# Designing a minibinder for a Nocardia NTP transferase domain protein

An exposed protein strand poses two chemical problems at once: its backbone needs hydrogen-bond partners to replace water, and the nonpolar side chains around it need covering without burying a charge. The site on this NTP transferase domain-containing protein from Nocardia is of that kind, with tryptophan, valine and proline lying among charged residues. All structures and outcomes here are computational predictions, with no experimental check.

Target sequence: MNPERCDGIVLAAGAGRRYGMPKVLAEGGAWLRTAVTALRAGGCERIFVVLGATGPARRAADGRWMVSESAGIALPADVRPVWTAEWEIGVSASMRAGLAAAAAPGISVPAGRTHGLGMEETAGHAAYQPTAPRIFDMRKTAVRNSDTETSLVRSSTMPGSAHPAGASAGADGSDGRGRDGAEILCGETGLAADGAGVMDGERAPAAFVAIMPVDTPDVGPEVVARVIAAARASESRLARAFFGTTPGHPVVLGREHWAGVRASADGNSGAGIYLRQRADMVCVTCDDLATGIDRDHPADGAL

Starting binder, 70 residues: GDKMYMADLIKDEDGKTKKIKVTDVDNPSKYLILDEESVEKVFKKNGIENEKPEDYDKLQFTLLELAKLL

Co-folded model of the target and the binder:
């Protein structure tokens, strides 16, 4: 019998104003690496890193935009960046983005699958199969937006793919033929295209998610494992680390709670609004293992 | 590693974006160009009205989506 799966979420979208920089960049990325290690070694299979203030694109000095799949952040191996444009609202937006990613069907392509370009075309995007050098056609995006064909001109052809409507009608996965039609492009590759129809990505969401911020670097895998175990053993399927009487992280949520947390999160409050109303949440004592202190306290930032 | 792209928002004399060109930095022969009609549809879909600073978060995610189409 396999234990119920748990995914991890690192909340790393904030600008870190009191700290003086986005905390995802703190200590040369060491805080991010520590959080990811804690979640992975603590029992999480997929790790989502929610990003925002660092943005996927920056204006260059000449006014053009540099666009990066990682925003120049050195992400640990095998993590999945989740970008939220709404990061400035507060941690609630980051929480909603992370939970939405964890709830999505497992269609995302594993990192490194295409070796960068994967021959440039494979899974560059969900239903998209670019070929270089070729003209790109954005009609698929326009179709999803207005359902009207849009003529898109470029020096080479490129079939578009829709962003927000993620679902290339997952139909291809179920018809026993498994084509990601996205593969019909210009051919040089035969590579996995835009994730559609990748068998490894078609499983149900995890039964649990463990959530922690990037700024509690003394919370290690032993804390994470303890809280996951407590959530798995409880009827409520809710557990939270406590350090003394102070609620801390990780918070571990059974999947049935994700919608309630997404609906109740507000402003700078993540899961706490939901959890304070749950008398059946397991409070997990962790002060033998860590302090749980977040590093945005002015004493550090008084530098 | 990290894939990098360059997006050039080509504007008219009123500052409105008329075309967007997105180029793979490491392989410049791979690029796409959106014409004016496509830019309008993409911006409308993504809630980008006048490219003012309050739209920049939406713009940068839109540019990432476009880059991934290469």
């Amino acid at each position: 019998m396999n234990p119920e799966r748990c995914d991890g979420i690192v909340l790393a979208a904030g600008a870190g104003r009191r700290y003086g920089m986005p905390k995802v960049l703190a200590e040369g990325g060491a805080w991010l690496r520590t959080a990811v290690t804690a979640l992975r070694a603590g029992g999480c299979e997929r790790i989502f890193v929610v990003l925002g203030a660092t943005g996927p694109a920056r204006r260059a000095a000449d006014g053009r935009w540099m666009v990066s799949e990682s925003a120049g952040i050195a992400l640990p191996a095998d993590v999945r960046p989740v970008w939220t444009a709404e990061w400035e609202i507060g941690v609630s937006a980051s929480m909603r983005a992370g939970l939405a990613a964890a709830a999505a069907p497992g269609i995302s392509v594993p990192a490194g699958r295409t070796h960068g370009l994967g021959m440039e075309e494979t899974a560059g995007h969900a239903a998209y199969q670019p070929t270089a050098p070729r003209i790109f056609d954005m009609r698929k995006t326009a179709v999803r937006n207005s359902d009207t064909e849009t003529s898109l001109v470029r020096s080479s052809t490129m079939p578009g793919s829709a962003h927000p409507a993620g679902a290339s009608a997952g139909a291809d996965g179920s018809d026993g033929r498994g084509r990601d039609g996205a593969e019909i492009l210009c051919g040089e590759t035969g590579l996995a295209a835009d994730g559609a129809g990748v068998m490894d990505g078609e499983r149900a969401p995890a039964a649990f998610v463990a959530i922690m911020p990037v700024d509690t670097p003394d919370v290690g895998p032993e804390v994470v494992a303890r809280v996951i175990a407590a959530a798995r053993a409880s009827e409520s399927r809710l557990a939270r680390a406590f350090f003394g009487t102070t609620p801390g992280h990780p918070v571990v949520l059974g999947r049935e709670h994700w919608a309630g947390v997404r609906a109740s999160a507000d402003g700078n409050s993540g899961a706490g609004i939901y959890l304070r109303q749950r008398a059946d949440m397991v409070c997990v004592t962790c002060d033998d293992l860590a302090t749980g202190i977040d590093r945005d306290h002015p004493a550090d930032g008084a530098l | 590693g990290d894939k990098m792209y360059m997006a050039d928002l080509i504007k008219d004399e009123d500052g409105k974006t008329k075309k967007i060109k997105v180029t793979d930095v490491d392989n410049p022969s791979k690029y796409l160009i959106l014409d004016e009609e496509s830019v309008e549809k993409v911006f409308k879909k993504n809630g980008i009205e006048n490219e003012k600073p309050e739209d920049y978060d939406k713009l940068q995610f839109t540019l990432l989506e476009l880059a991934k189409l290469l």

In the starting model, binder Tyr5 and Ala7, on the first strand, form backbone hydrogen bonds with target Val67 and Trp65. The binder's second helix rests against the same target strand and reaches Pro56 and Trp83. Each step alters the working design, meaning the best so far, and is compared with it. All substitutions are in the binder.

## The second helix and the outlying positions

Step 1 combines Tyr31Trp and Leu32Gln in the third strand with Leu70Val at the C terminus, and predicted binding is essentially unchanged. None of these positions holds a steady contact with the target before or after, although the binder adopts a different pose. The starting sequence remains the working design.

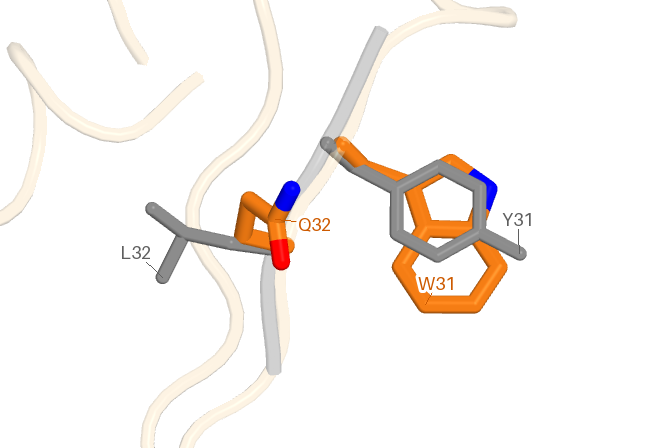
Tyr31Trp and Leu32Gln, with old side chains in gray and new ones in orange; target residues, blue in the close-ups, are too distant to appear here. Throughout, dashed lines are the polar contacts of just the one model drawn; a bond that most other predictions lack is treated as absent in the text.

Step 2 makes Met6Ser, Leu64Glu and Glu65Ile, which together greatly reduce predicted binding. In the working design, binder Met6 lies against target Arg64 and Met66, binder Leu64 covers target Pro56, Val67 and Glu69, and binder Glu65 has no regular partner. The variant cannot be placed with confidence. Shortening the methionine and putting a carboxylate beside nonpolar groups and another acid are both plausible costs, but they cannot be separated.

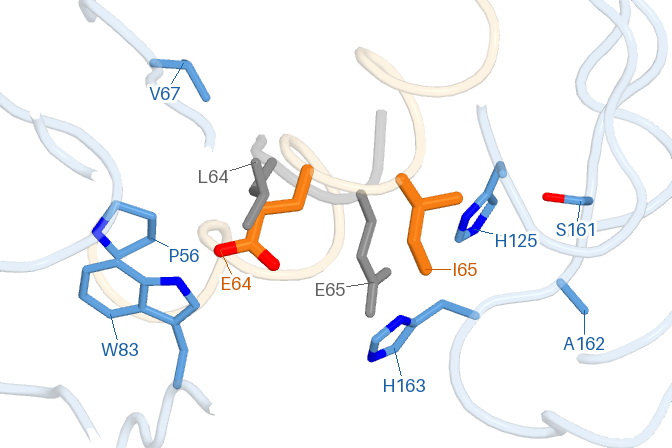
Leu64Glu and Glu65Ile overlaid on the earlier pose, with target residues including Pro56, Val67 and Trp83.

Step 3 is Thr17Val, in a loop, and predicted binding improves. Replacing the hydroxyl with a methyl creates no lasting contact at this position, so the effect appears indirect. The pose shifts, and binder Glu51 gains a salt bridge with target Arg59 and a hydrogen bond to target Trp65, while binder Lys11 comes near the like charge of Arg59. Val17 is carried forward.

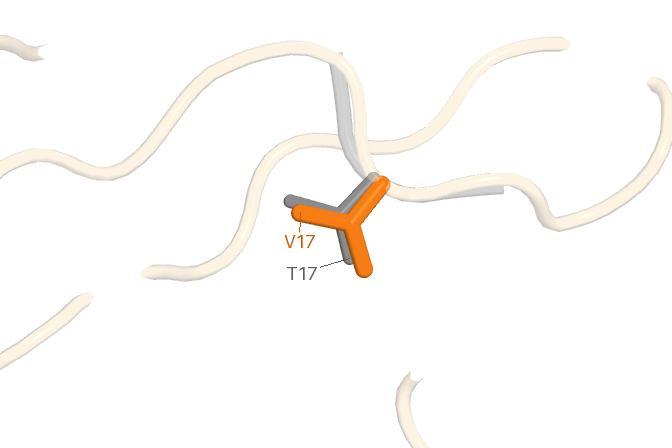
Thr17Val, with no target residue near enough to draw.

With Lys45Glu in the first helix, step 4 reduces predicted binding. The lysine has no steady partner, whereas the glutamate lies against target Arg134. As the pose shifts, binder Asn46 and Glu65 reach target Pro133, and Asn46 hydrogen-bonds to the backbone of Arg134. These added contacts do not explain the decline, and Lys45 stays.

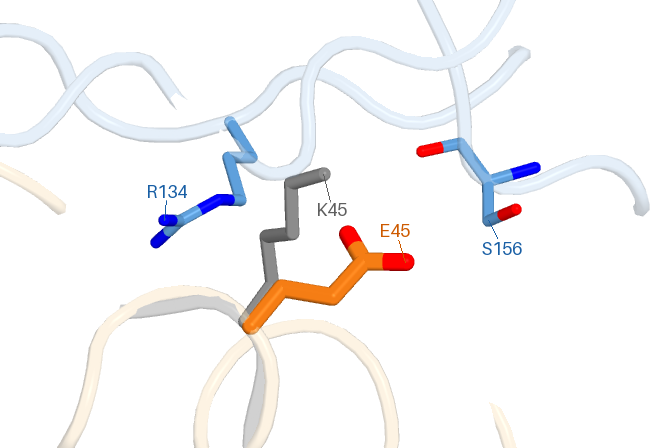
Lys45Glu with target Arg134 and Ser156.

Step 5 brings together Lys45Tyr, Leu64Val and Glu65Leu; predicted binding falls sharply. No reliable pose emerges. Of the original residues, only binder Leu64 consistently touches the target, now at Pro56, Val67, Glu69 and Trp83. Valine may be too short to span that surface, though the other substitutions could contribute. The set is discarded.

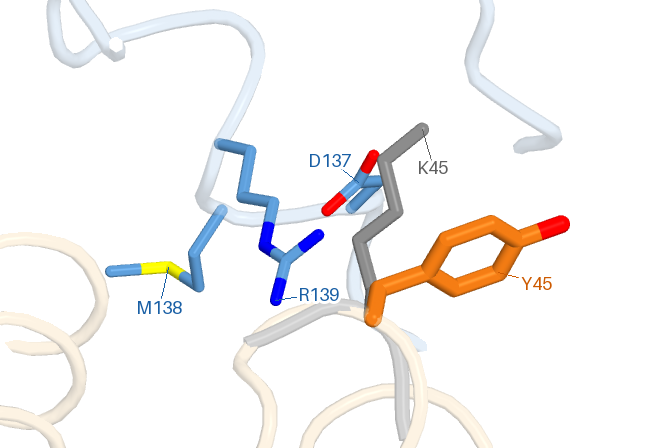
Lys45Tyr overlaid on the earlier pose, near target Asp137, Met138 and Arg139.

## The surface around target Trp83 and Trp65

In step 6, Phe61Asp in the second helix greatly reduces predicted binding. Binder Phe61 nestles among target Gly52, Pro56, Trp83, Thr84, Ala85 and Trp87, and with aspartate the model finds no dependable placement. A small, charged side chain probably leaves this largely nonpolar surface uncovered and is costly to strip of water.

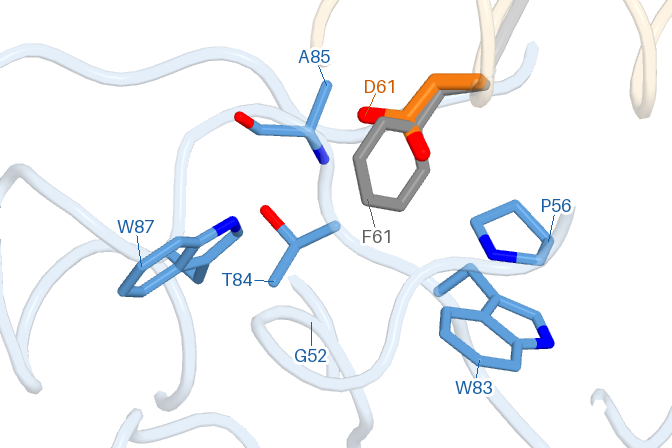
Phe61Asp overlaid on the earlier pose, among target Gly52, Pro56, Trp83, Thr84, Ala85 and Trp87.

Step 7 tries Phe61Trp, and predicted binding is reduced, though less severely. The binder takes a different pose, in which the indole touches target Pro56 and Trp83 but loses Gly52, Thr84, Ala85 and Trp87. Aromatic character seems to preserve part of the interaction, while the larger ring apparently cannot sit where the phenyl does. Phe61 is retained.

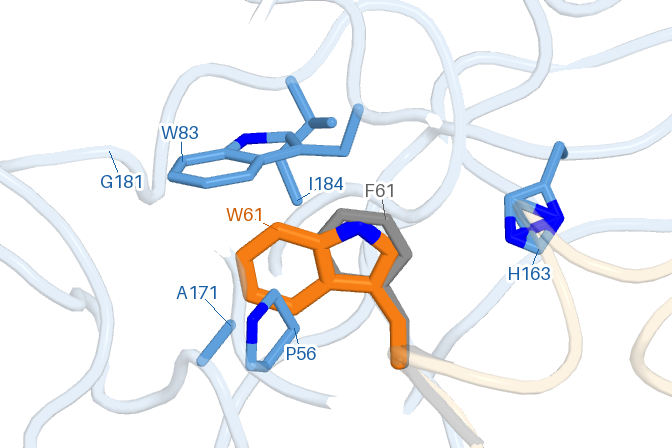
Phe61Trp with target Pro56 and Trp83 among the surrounding residues.

Leu59Lys, also in the second helix, is step 8, and it brings a large reduction in predicted binding. Binder Leu59 rests on target Trp65; the lysine variant has no well-defined pose. The likely cost is trading a compact hydrocarbon for a flexible, positive side chain near target Arg59 and Arg64. The leucine stays.

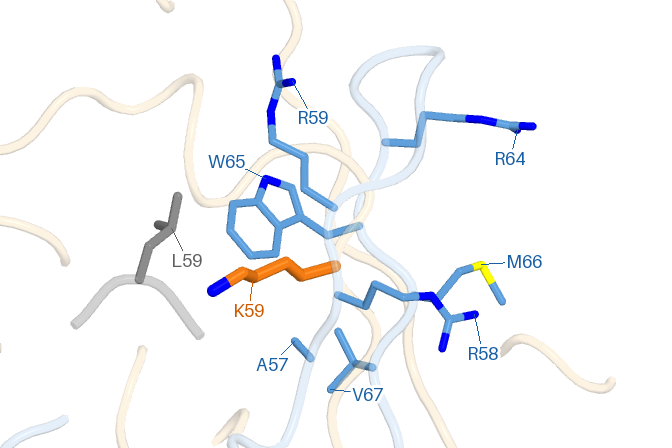
Leu59Lys overlaid on the earlier pose, with target Trp65, Arg58, Arg59 and Arg64.

Step 9 combines Lys41Ala in the first helix, Leu63His in the second and Leu70Pro at the terminus. Predicted binding is far weaker, and the binder's placement becomes uncertain. Binder Leu63 normally lies against target Trp65, while the other two positions lack steady contacts. A polar imidazole may be a poor replacement there, but this combination cannot establish that, and it is set aside.

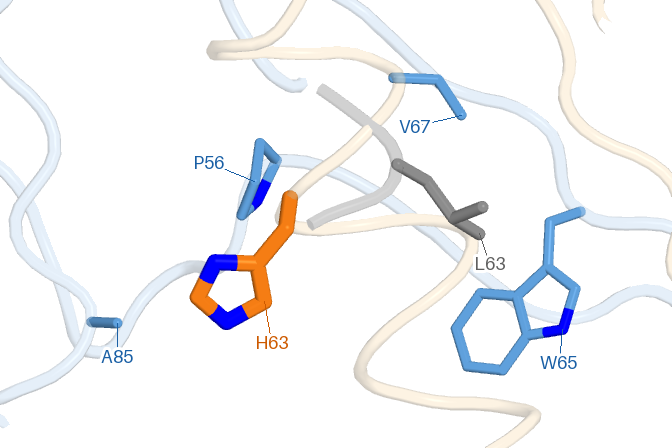
Leu63His overlaid on the earlier pose, with target Pro56, Trp65, Val67 and Ala85.

For step 10, Asn46Asp, Phe61Leu and Leu63His are made together, and predicted binding drops steeply. Again there is no trustworthy pose. Binder Asn46, in the first helix, has no regular contact to lose, but the other substitutions remove the phenyl ring beside target Trp83 and the leucine on target Trp65. Either could account for the result, so leucine's suitability at binder position 61 remains open. None is kept.

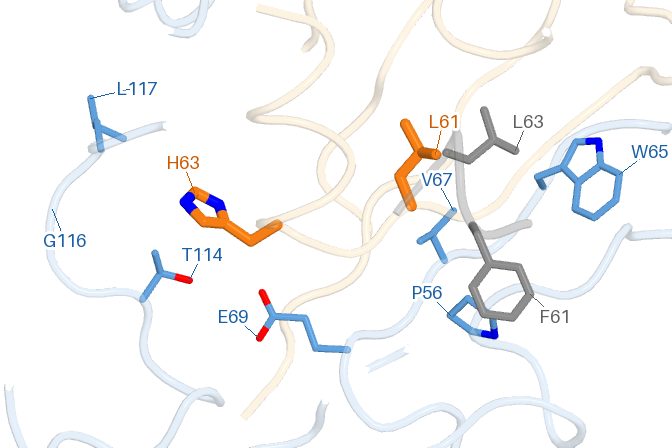
Phe61Leu and Leu63His overlaid on the earlier pose, with target residues including Pro56, Trp65, Val67 and Glu69.

## The first helix and the binder's strands

Step 11 introduces Ile33Met in the third strand, Ser38Tyr in the first helix and Glu51Pro in a loop, improving predicted binding. Unlike the small serine, binder Tyr38 reaches target Asp137 and Thr141. Position 33 has no steady contact either way, and Pro51 gives up the glutamate's bonds to target Arg59 and Trp65.

In the shifted pose, binder Asp57 meets target Trp65, binder Tyr56 loses contact with target Arg59, and binder Lys11 moves away from that arginine. New aromatic packing and less charge repulsion may outweigh the lost polar bonds, but no single substitution can be credited. All three enter the working design.

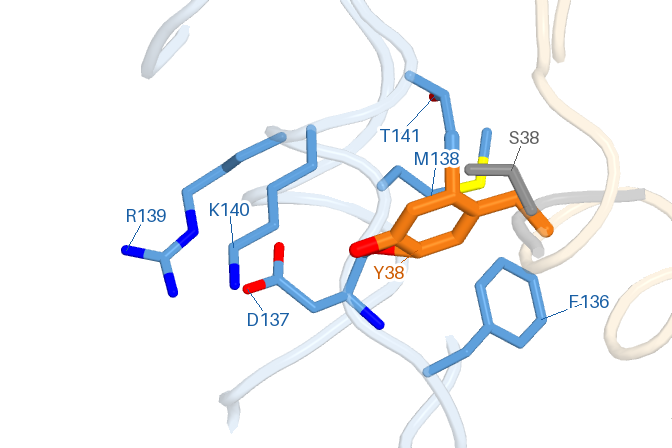
Ser38Tyr beside the target segment from Phe136 to Thr141, including Asp137 and Met138.

Step 12 is Leu9Tyr, in the first strand, and predicted binding is much reduced. Binder Leu9 only grazes target Trp65, yet the tyrosine variant cannot be confidently positioned. So light a contact explains little; the bulkier ring may disturb the binder's own packing near the paired strand. Leu9 is kept.

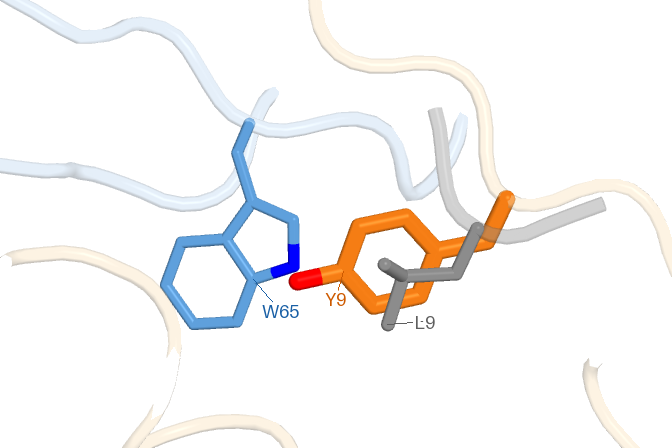
Leu9Tyr overlaid on the earlier pose, next to target Trp65.

Step 13 restores the starting residue with Met33Ile, which strongly reduces predicted binding. The methionine has no consistent target contact, and the isoleucine merely brushes target Phe136 in a different pose. The contacts offer no clear reason, but this single reversal shows that Met33 matters in the present sequence, perhaps because an unbranched chain packs better within the binder. Met33 stays.

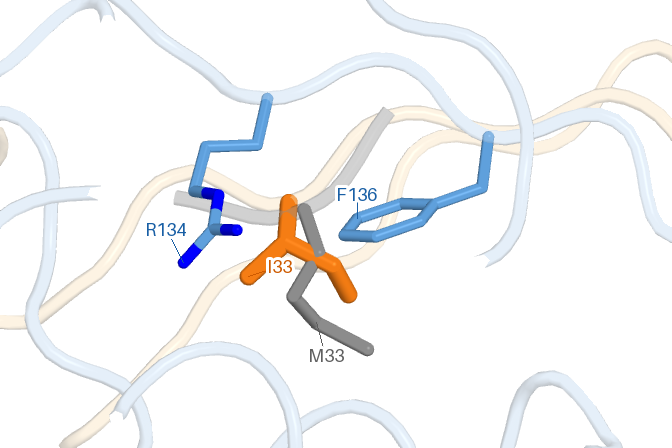
Met33Ile with target Arg134 and Phe136.

## The face of the target strand

Asp8Tyr, Leu64Phe and Leu70Glu make up step 14, and the result is a large loss of predicted binding. In the working design, binder Asp8 lies against target Arg64, binder Leu64 contacts target Pro56, Val67, Glu69 and Trp83, and Leu70 has no stable partner. The variant yields no convincing pose. Crowding by phenylalanine or loss of an acid beside the arginine could be responsible, and the set is dropped.

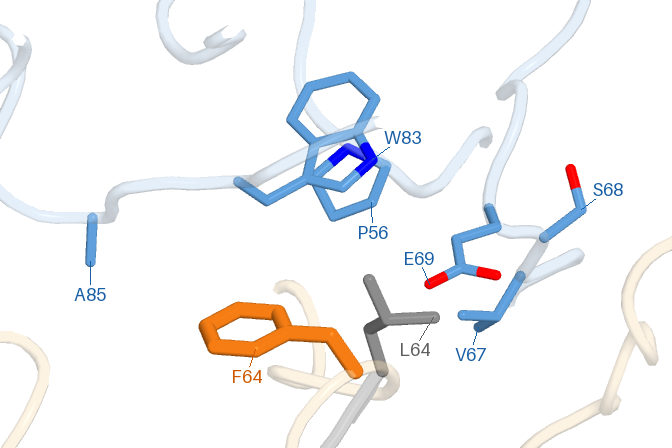
Leu64Phe overlaid on the earlier pose, with target residues including Pro56, Val67, Glu69 and Trp83.

Step 15 makes Asp57Glu in the second helix, and predicted binding is improved. Both side chains lie against target Trp65. Glutamate keeps the charge, adds a methylene and generally suits helices better, which may give a more comfortable fit. The pose shifts, bringing binder Tyr5 against target Val67 and separating binder Leu64 from target Glu69. Glu57 joins the working design.

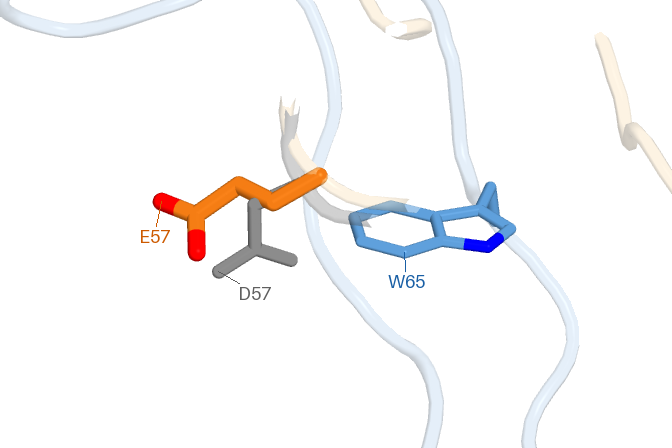
Asp57Glu beside target Trp65.

In step 16, Leu64Ile reduces predicted binding by a wide margin. Binder Leu64 fits against target Pro56, Val67 and Trp83, whereas the isoleucine variant has no reliable pose. The two residues are isomers, so shape is the likely issue: branching next to the backbone changes the side chain's reach and is less favorable in a helix. The leucine is retained.

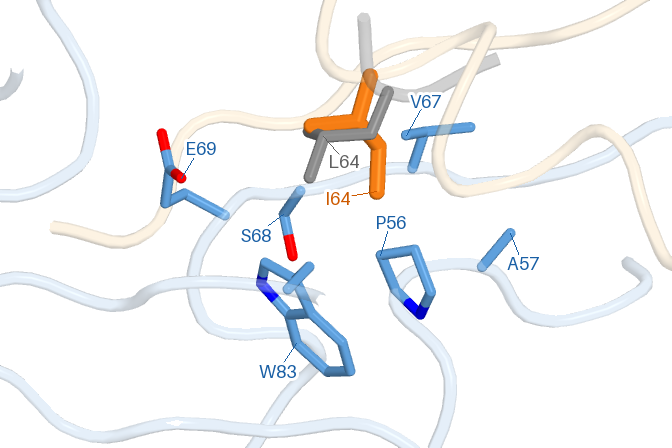
Leu64Ile overlaid on the earlier pose, with target residues including Pro56, Val67 and Trp83.

## What the target asks of a binder

The best design is that of step 15, carrying Thr17Val, Ile33Met, Ser38Tyr, Glu51Pro and Asp57Glu. Its predicted binding is greatly improved over the start, and its interface is modelled with confidence.

Final binder: GDKMYMADLIKDEDGKVKKIKVTDVDNPSKYLMLDEEYVEKVFKKNGIENPKPEDYEKLQFTLLELAKLL

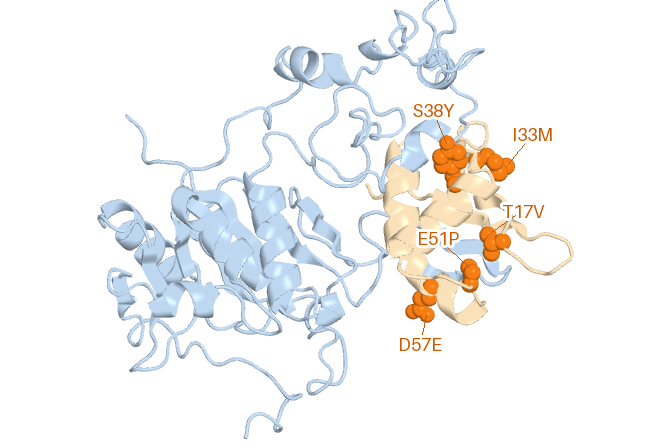
The final complex, with the target in pale blue, the binder in pale orange and side chains that differ from the start as orange spheres.

The predictions favor a binder strand that pairs with the target backbone, through binder Tyr5 and Ala7 opposite target Val67 and Trp65. Alongside it, binder Met4 and Met6 cover target Met66, and binder Asp2 hydrogen-bonds to target Ser68 and Ser70. These features are shared by the starting and final models, but are not tested individually.

The second helix appears to need closely fitted nonpolar side chains. Phenylalanine is preferred at binder position 61, against target Pro56 and Trp83, and leucine at 64, against target Pro56, Val67 and Trp83. Leucine is also favored at binder position 59 and, less certainly, at 63, with glutamate ahead of aspartate at 57 beside target Trp65. In the final model, binder Gln60 hydrogen-bonds to the backbone of target Ala57, and binder Lys68 forms a salt bridge with target Glu69.

Binder Tyr38 and Val42 cover a further patch at target Met138, although their separate contributions are unknown. Val17 and Met33 are favored despite having no steady target contact.

The predictions argue against charge at binder positions 59 and 61, larger rings at 9 and 61, glutamate at 45, and isoleucine at 33 or 64. At this site, a side chain's shape appears to matter as much as its hydrophobicity.